# An antibody Fv against Tremblaya princeps ferredoxin

The target is ferredoxin from Tremblaya princeps, or possibly one domain of it: MAHIVTEGCINCKYTCCVSVCPTDCFREGPNFLAIDQSECVDCSMCARECPAGAVHPESAAPIGSCHFARINMELAMLWPAVRARRDRLRCADRWRSVRRKLHLLRI

Our starting Fv, numbered sequentially along its heavy (H:) and light (L:) chains, is: VH: EVQLVESGGGLVQPGGSLRLSCAASGFTSSNGFMHWVRQAPGKGLEWVAYINLKRGKTYYADSVKGRFTISADTSKNTAYLQMNSLRAEDTAVYYCARSSPSPSIPKSEWLGPHYWGQGTLVTVSS VL: DIQMTQSPSSLSASVGDRVTITCRASQSVYNRLAWYQQKPGKAPKLLIYSASTLQSGVPSRFSGSRSGTDFTLTISSLQPEDFATYYCQQDSFHPLTFGQGTKVEIK

Every structure and outcome here is a computer prediction, and none is a laboratory measurement.

## CDR-H2 and CDR-L3

We begin with H:K57R, L:S92R and L:H94W, and this mutant comes out ahead of the start in the prediction. In CDR-H2, H:Lys57 forms a salt bridge with the target's Asp24 and hydrogen bonds to its backbone at Ser19 and Cys21 (residues without a prefix are always the target's). Arginine keeps the bridge, lies against Pro22, and bonds instead to the backbone of Val18 and Arg83.

In CDR-L3, L:Arg92 still bonds to the Ser44 backbone but gives up serine's bond to Met45. L:His94 touches Met45 and bonds to Arg48, whereas tryptophan covers Val20, Pro22 and Met45 and bonds to the Val20 backbone. Both the broader ring and the longer cation plausibly help, though we cannot divide the credit. All three mutations enter the template, the best design so far, against which we judge each new mutant.

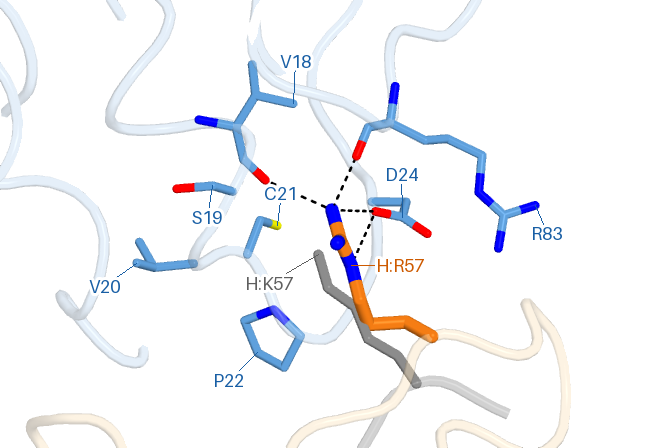
H:K57R near Val18, Pro22, Asp24 and Arg83, with the old side chain gray, the new one orange and target residues blue. Dashes in these pictures mark polar contacts in a single prediction; the discussion ignores those that don't recur across predictions.

Next come H:R57Y, H:Y59F and H:S108L, which together rank far lower. The prediction cannot place this mutant reliably, so we reason from the template. Tyrosine at H:57 lacks the charge to pair with Asp24. H:Tyr59 bonds to the backbone from Ser19 to Cys21, and phenylalanine has no hydroxyl to do so. H:Ser108, in CDR-H3, only grazes Val41 and Asp42. The CDR-H2 losses are the natural suspects, but neither is isolated.

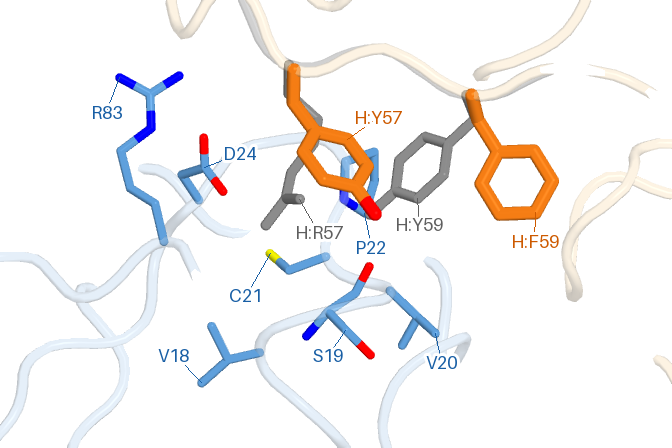
H:R57Y and H:Y59F laid onto the template's pose, near Val18 through Pro22, Asp24 and Arg83.

With H:R57L alone, the mutant falls far behind. Leucine still reaches the target, resting against Thr23, Asp24 and Arg83, but the salt bridge and the backbone hydrogen bonds are gone. Apparently a hydrocarbon side chain is a poor substitute beside a carboxylate and backbone carbonyls, which suit hydrogen bond donors.

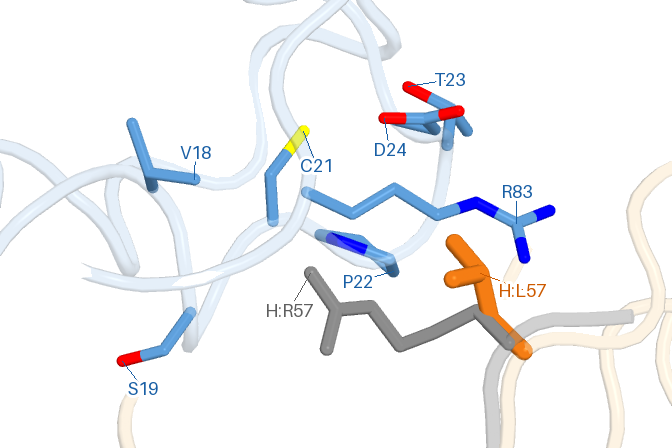
H:R57L among Val18, Pro22, Thr23, Asp24 and Arg83.

On the light chain, L:W94I ranks much lower, and its docking is uncertain. Isoleucine is hydrophobic too, but it lacks both the flat surface that spans Val20, Pro22 and Met45 and the ring NH that can bond to Val20. We can infer that hydrophobicity alone is not enough here.

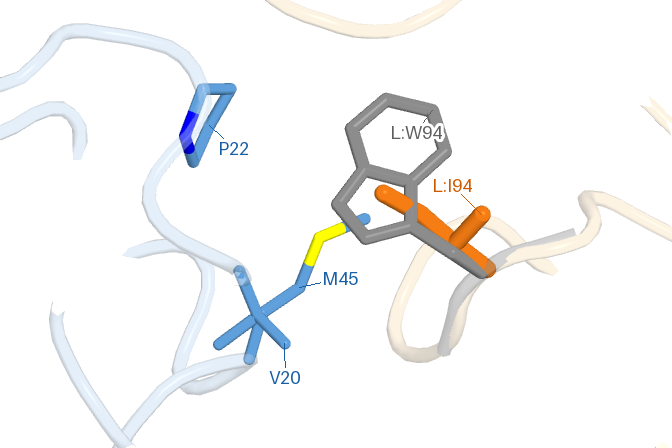
L:W94I superimposed on the template's pose, beside Val20, Pro22 and Met45.

Back in CDR-H2, H:R57H comes out far behind, again without a dependable pose. Histidine can donate hydrogen bonds, but it is shorter than arginine and mostly neutral at physiological pH. It probably cannot pair with Asp24 while also reaching Val18 and Arg83.

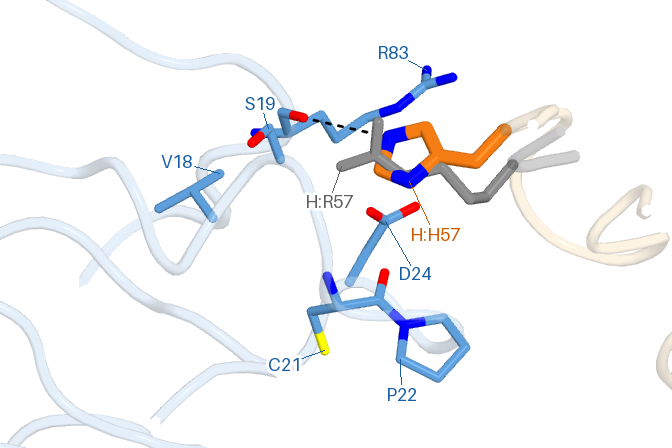
H:R57H with Val18, Pro22, Asp24 and Arg83.

The combination of H:R57T, H:S108L and L:R92L also ranks far below the template, with no trustworthy complex to inspect. Threonine is short and uncharged where arginine bridges to Asp24, and leucine at L:92 has no side-chain donor for the Ser44 backbone. Given the single mutants, the H:57 change could be enough, so we learn little about the two leucines.

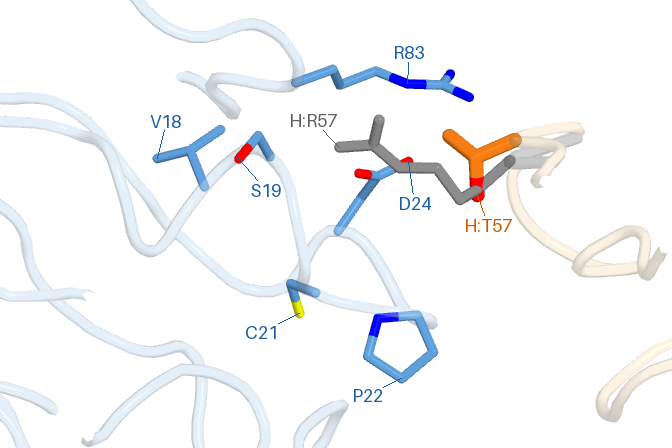
H:R57T placed in the template's pose, near Val18, Pro22, Asp24 and Arg83.

## Around the target's Pro22

Now take H:Y50F, which ranks higher. In the template, H:Tyr50 of CDR-H2 lies against Pro22 and hydrogen bonds to its backbone. Phenylalanine keeps the ring contact and drops the bond, and H:Tyr59 now settles against Pro22 as well.

Why might losing a hydrogen bond help? Burying a hydroxyl means stripping away its water, and an imperfect bond may not repay that cost. Removing it may also let neighboring rings fit more closely around the proline. The contacts do not settle which applies, but H:Phe50 joins the template.

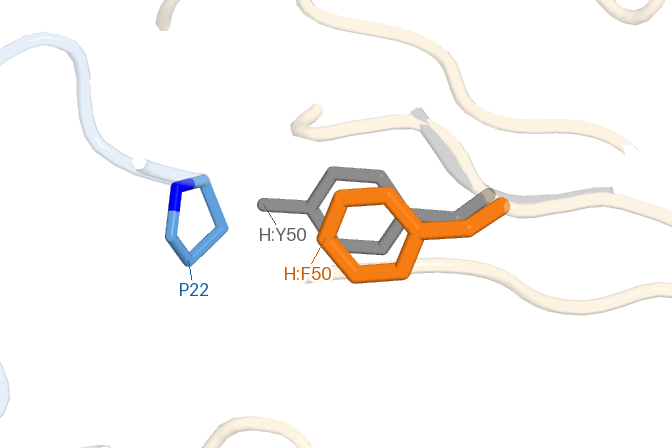
H:Y50F beside the target's Pro22.

Pairing H:Y59R with L:S28I puts the mutant far behind. H:Tyr59 lies across Ser19, Val20 and Pro22 while bonding to the backbone there, and arginine retains only a bond to Ser19. L:Trp94 also loses Pro22, and H:Leu111 loses Val41 and Cys43. In CDR-L1, L:Ser28 merely brushes Arg48, and isoleucine makes no lasting contact. The loss of the tyrosine ring seems the likelier cause.

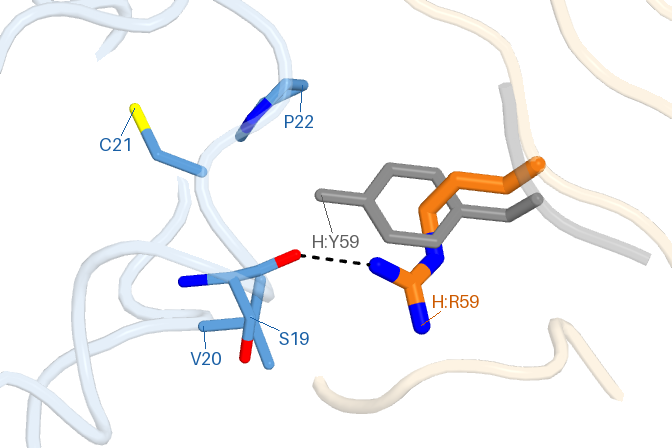
H:Y59R alongside Ser19, Val20, Cys21 and Pro22.

For H:R55I with L:W94F, the ranking drops steeply and the binding mode is unresolved. H:Arg55 sits near the like-charged Arg27 but forms a salt bridge with Glu39, and isoleucine removes the attraction along with the repulsion. Phenylalanine at L:94 stays aromatic, yet it is smaller than tryptophan and has no donor for Val20. Either change could be responsible.

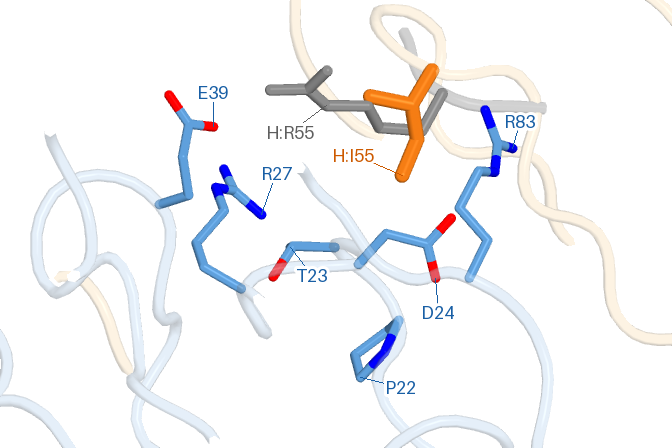
H:R55I near Asp24, Arg27, Glu39 and Arg83.

A mutant carrying H:R57G, H:Y59K and L:Y30D comes out behind. Glycine forfeits the Asp24 salt bridge, although its backbone bonds to that residue and H:Asn52 gains bonds to Thr23 and Asp24. Lysine at H:59 keeps contact with Val20 and a bond to Cys21 but loses Ser19 and Pro22. In CDR-L1, where L:Tyr30 hardly reaches Arg48, aspartate forms a salt bridge with it.

This drop is milder than for the other replacements of H:Arg57. The new polar contacts may offset some of the loss, though we cannot say which matters.

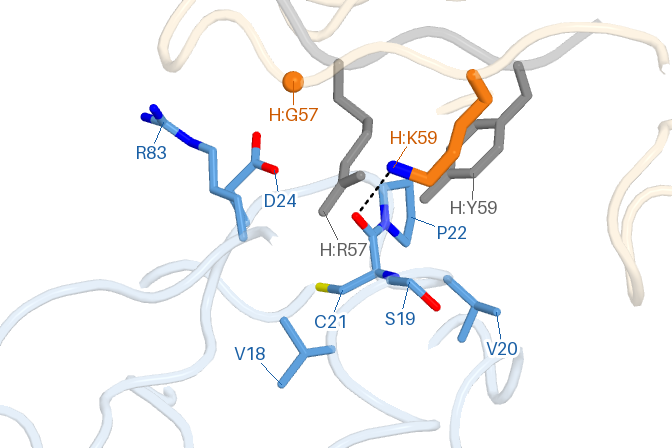
H:Y59K and H:R57G near Val20, Cys21, Pro22 and Asp24.

Together, H:F33S, L:R92L and L:W94Y rank far lower, and the prediction finds no convincing placement. Serine removes the CDR-H1 ring that rests on Thr23, while leucine removes the side-chain donor facing Ser44. Tyrosine at L:94 can hydrogen bond, but it has a smaller ring than tryptophan and a differently placed donor. With so much disturbed, no single mutation can take the blame.

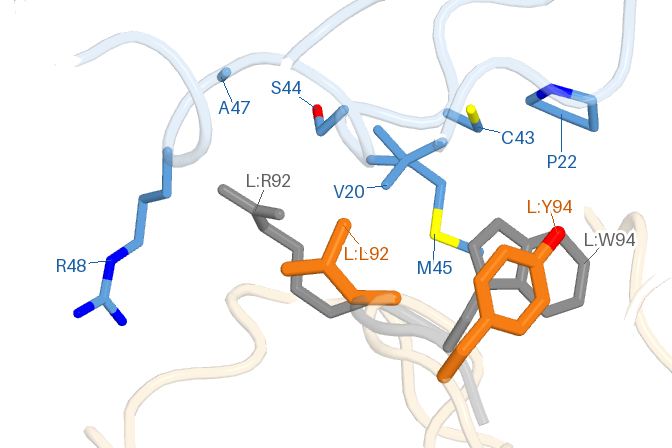
L:W94Y and L:R92L overlaid on the template's pose, near Val20, Pro22, Ser44, Met45 and Arg48.

H:R57V plus H:Y59A leaves us well behind the template, by a large margin. Valine touches Pro22 and Asp24 without arginine's polar bonds, and alanine has no stable contact where tyrosine covers Ser19 and Val20. H:Arg55 now pairs with Asp24, but it abandons Glu39 to do so. A neighbor taking over the salt bridge apparently cannot make up for what these two side chains provide.

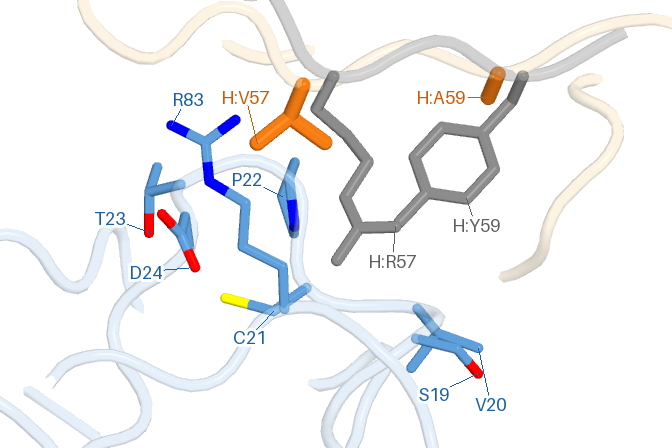
H:R57V and H:Y59A facing Ser19 through Asp24, with Arg83.

## CDR-L1 and the target's Cys43 to Arg48

With H:S99G and L:Y30E, the mutant comes out ahead. Position H:99, in CDR-H3, has no persistent target contact as either serine or glycine. At L:30, glutamate turns tyrosine's glancing contact with Arg48 into a salt bridge. L:Arg32 also gains a bond to the Cys43 backbone, while L:Gln27 loses its bond to Arg48 and H:Leu111 loses Val41.

Charge pairing is the obvious reading, and aspartate makes the same bridge in the earlier mutant that also alters CDR-H2. Still, glycine could be acting through the shape of its loop. We carry both mutations forward.

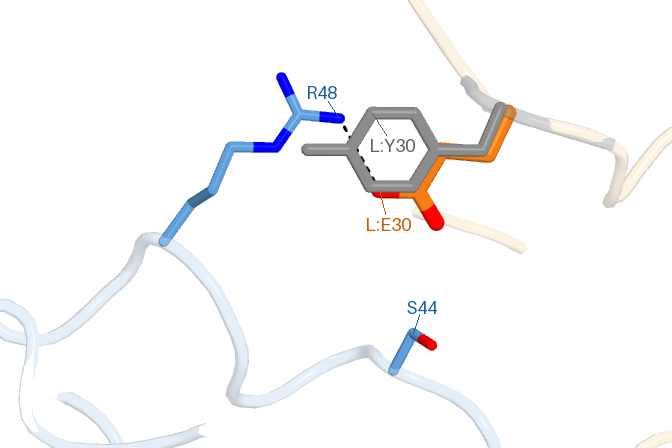
L:Y30E with the target's Ser44 and Arg48.

Close by, L:R32L ranks much lower on its own. Arginine lies against Cys43 and bonds to its backbone, whereas leucine only skims Cys43 and Ser44. This stretch of the target seems to need a side chain with both reach and a hydrogen bond donor.

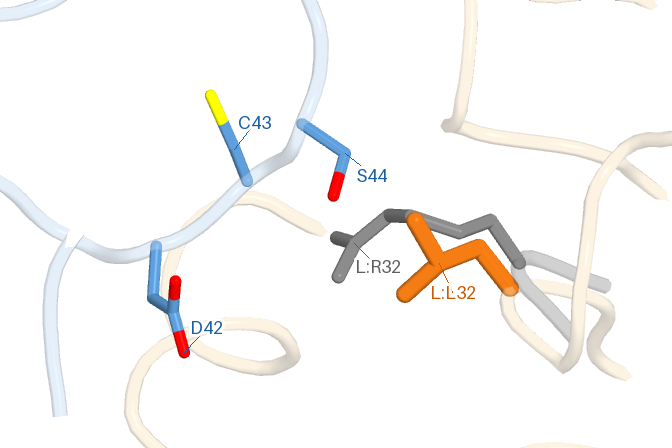
L:R32L next to Asp42, Cys43 and Ser44.

## Across the heavy and light chains

The prediction puts H:K54N, H:Y59R and L:R92Q, taken together, far behind. Asparagine at H:54 loses lysine's salt bridge to Glu39. Arginine at H:59 again keeps only the bond to Ser19. Glutamine at L:92 bonds to Ser44 and removes a positive charge near Arg48, but it loses arginine's bond to the Ala47 backbone. H:Y59R appears in an earlier large drop too, which makes it a suspect without isolating it.

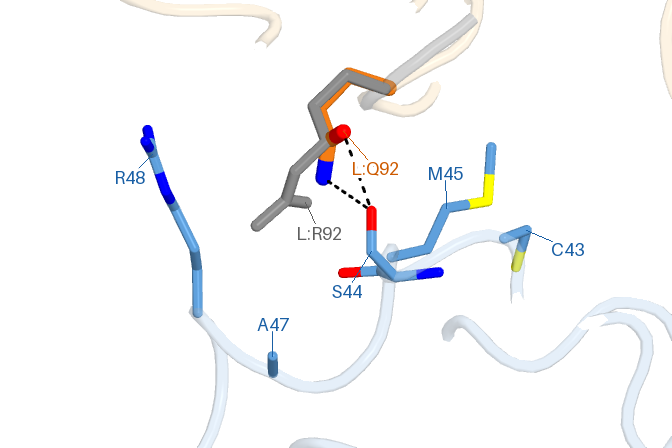
L:R92Q near Cys43, Ser44, Met45, Ala47 and Arg48.

Combining H:Y59K, L:R32Y and L:W94M gives a far lower rank and no reliable docking. Flexible chains replace the two rings that meet Val20, and tyrosine replaces the arginine that bonds to Cys43. Methionine has no side-chain donor for the Val20 backbone either. Each change could weaken the predicted binding.

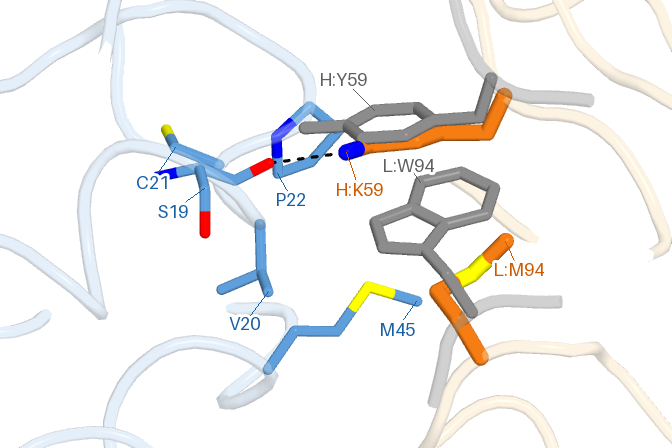
H:Y59K and L:W94M beside Ser19 through Pro22 and Met45.

H:S108W, H:L111E and L:W94Y likewise come out far behind, with the complex poorly defined. In the current template, H:Ser108 sits against Asp42 and makes a backbone-to-backbone bond with Val41, so tryptophan may crowd it. Glutamate at H:111 brings a charge to where leucine meets the nonpolar Pro22. And L:94 once more loses its large ring, so the causes stay entangled.

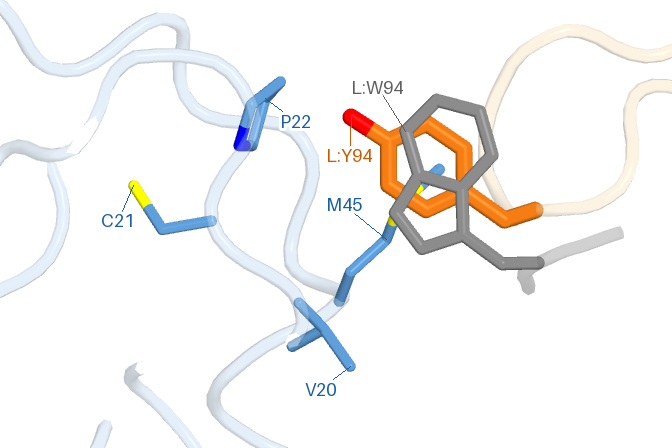
L:W94Y with Val20, Cys21, Pro22 and Met45.

H:K54Q ranks about level with the template, which we keep. Lysine's salt bridge to Glu39 disappears, and glutamine forms no lasting contact in its place. The bridge thus seems to add little, perhaps because H:Arg55 also pairs with Glu39 in the template. This also suggests that losing it is not the main problem in the mutant containing H:K54N.

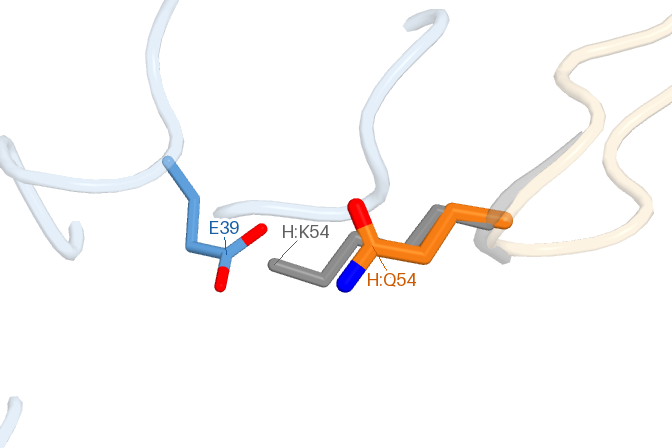
H:K54Q and the target's Glu39.

## What the target wants

The best design carries H:Y50F, H:K57R, H:S99G, L:Y30E, L:S92R and L:H94W. It ranks far higher than the start, and its interface is predicted with confidence.

Its sequence is: VH: EVQLVESGGGLVQPGGSLRLSCAASGFTSSNGFMHWVRQAPGKGLEWVAFINLKRGRTYYADSVKGRFTISADTSKNTAYLQMNSLRAEDTAVYYCARGSPSPSIPKSEWLGPHYWGQGTLVTVSS VL: DIQMTQSPSSLSASVGDRVTITCRASQSVENRLAWYQQKPGKAPKLLIYSASTLQSGVPSRFSGSRSGTDFTLTISSLQPEDFATYYCQQDRFWPLTFGQGTKVEIK

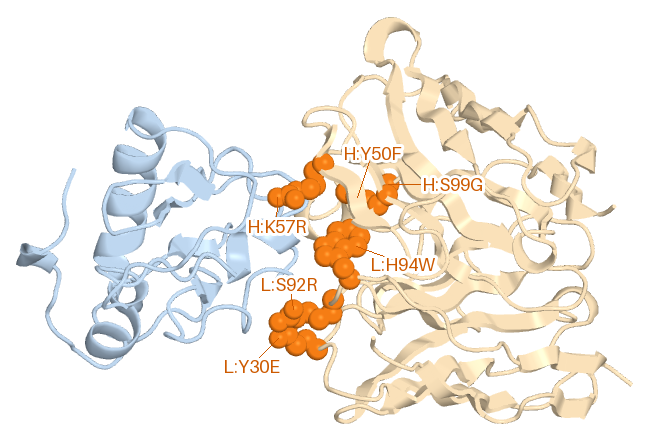
The whole final complex, with the target pale blue, the binder pale orange and side chains that differ from the start as orange spheres.

The predictions favor broad nonpolar contact around Val20, Pro22 and Met45. Tryptophan suits L:94, where it also bonds to the backbone, and plain phenylalanine suits H:50. Tyrosine at H:59 offers both a ring and a donor, though its replacements are only tested alongside other mutations.

Around that patch, they favor long side chains that reach charges and backbone carbonyls. The clearest cases are arginine at H:57, for Asp24 and the nearby backbone, and arginine at L:32, for Cys43. Glutamate at L:30 facing Arg48 and arginine at L:92 facing Ser44 have support only from combined mutants.

The changes to avoid, on these predictions, are short or uncharged residues at H:57, leucine at L:32 and smaller side chains at L:94. Salt bridges need judging individually: every mutant that removes H:Arg57 falls behind, while H:54 gives up its bridge with little predicted effect.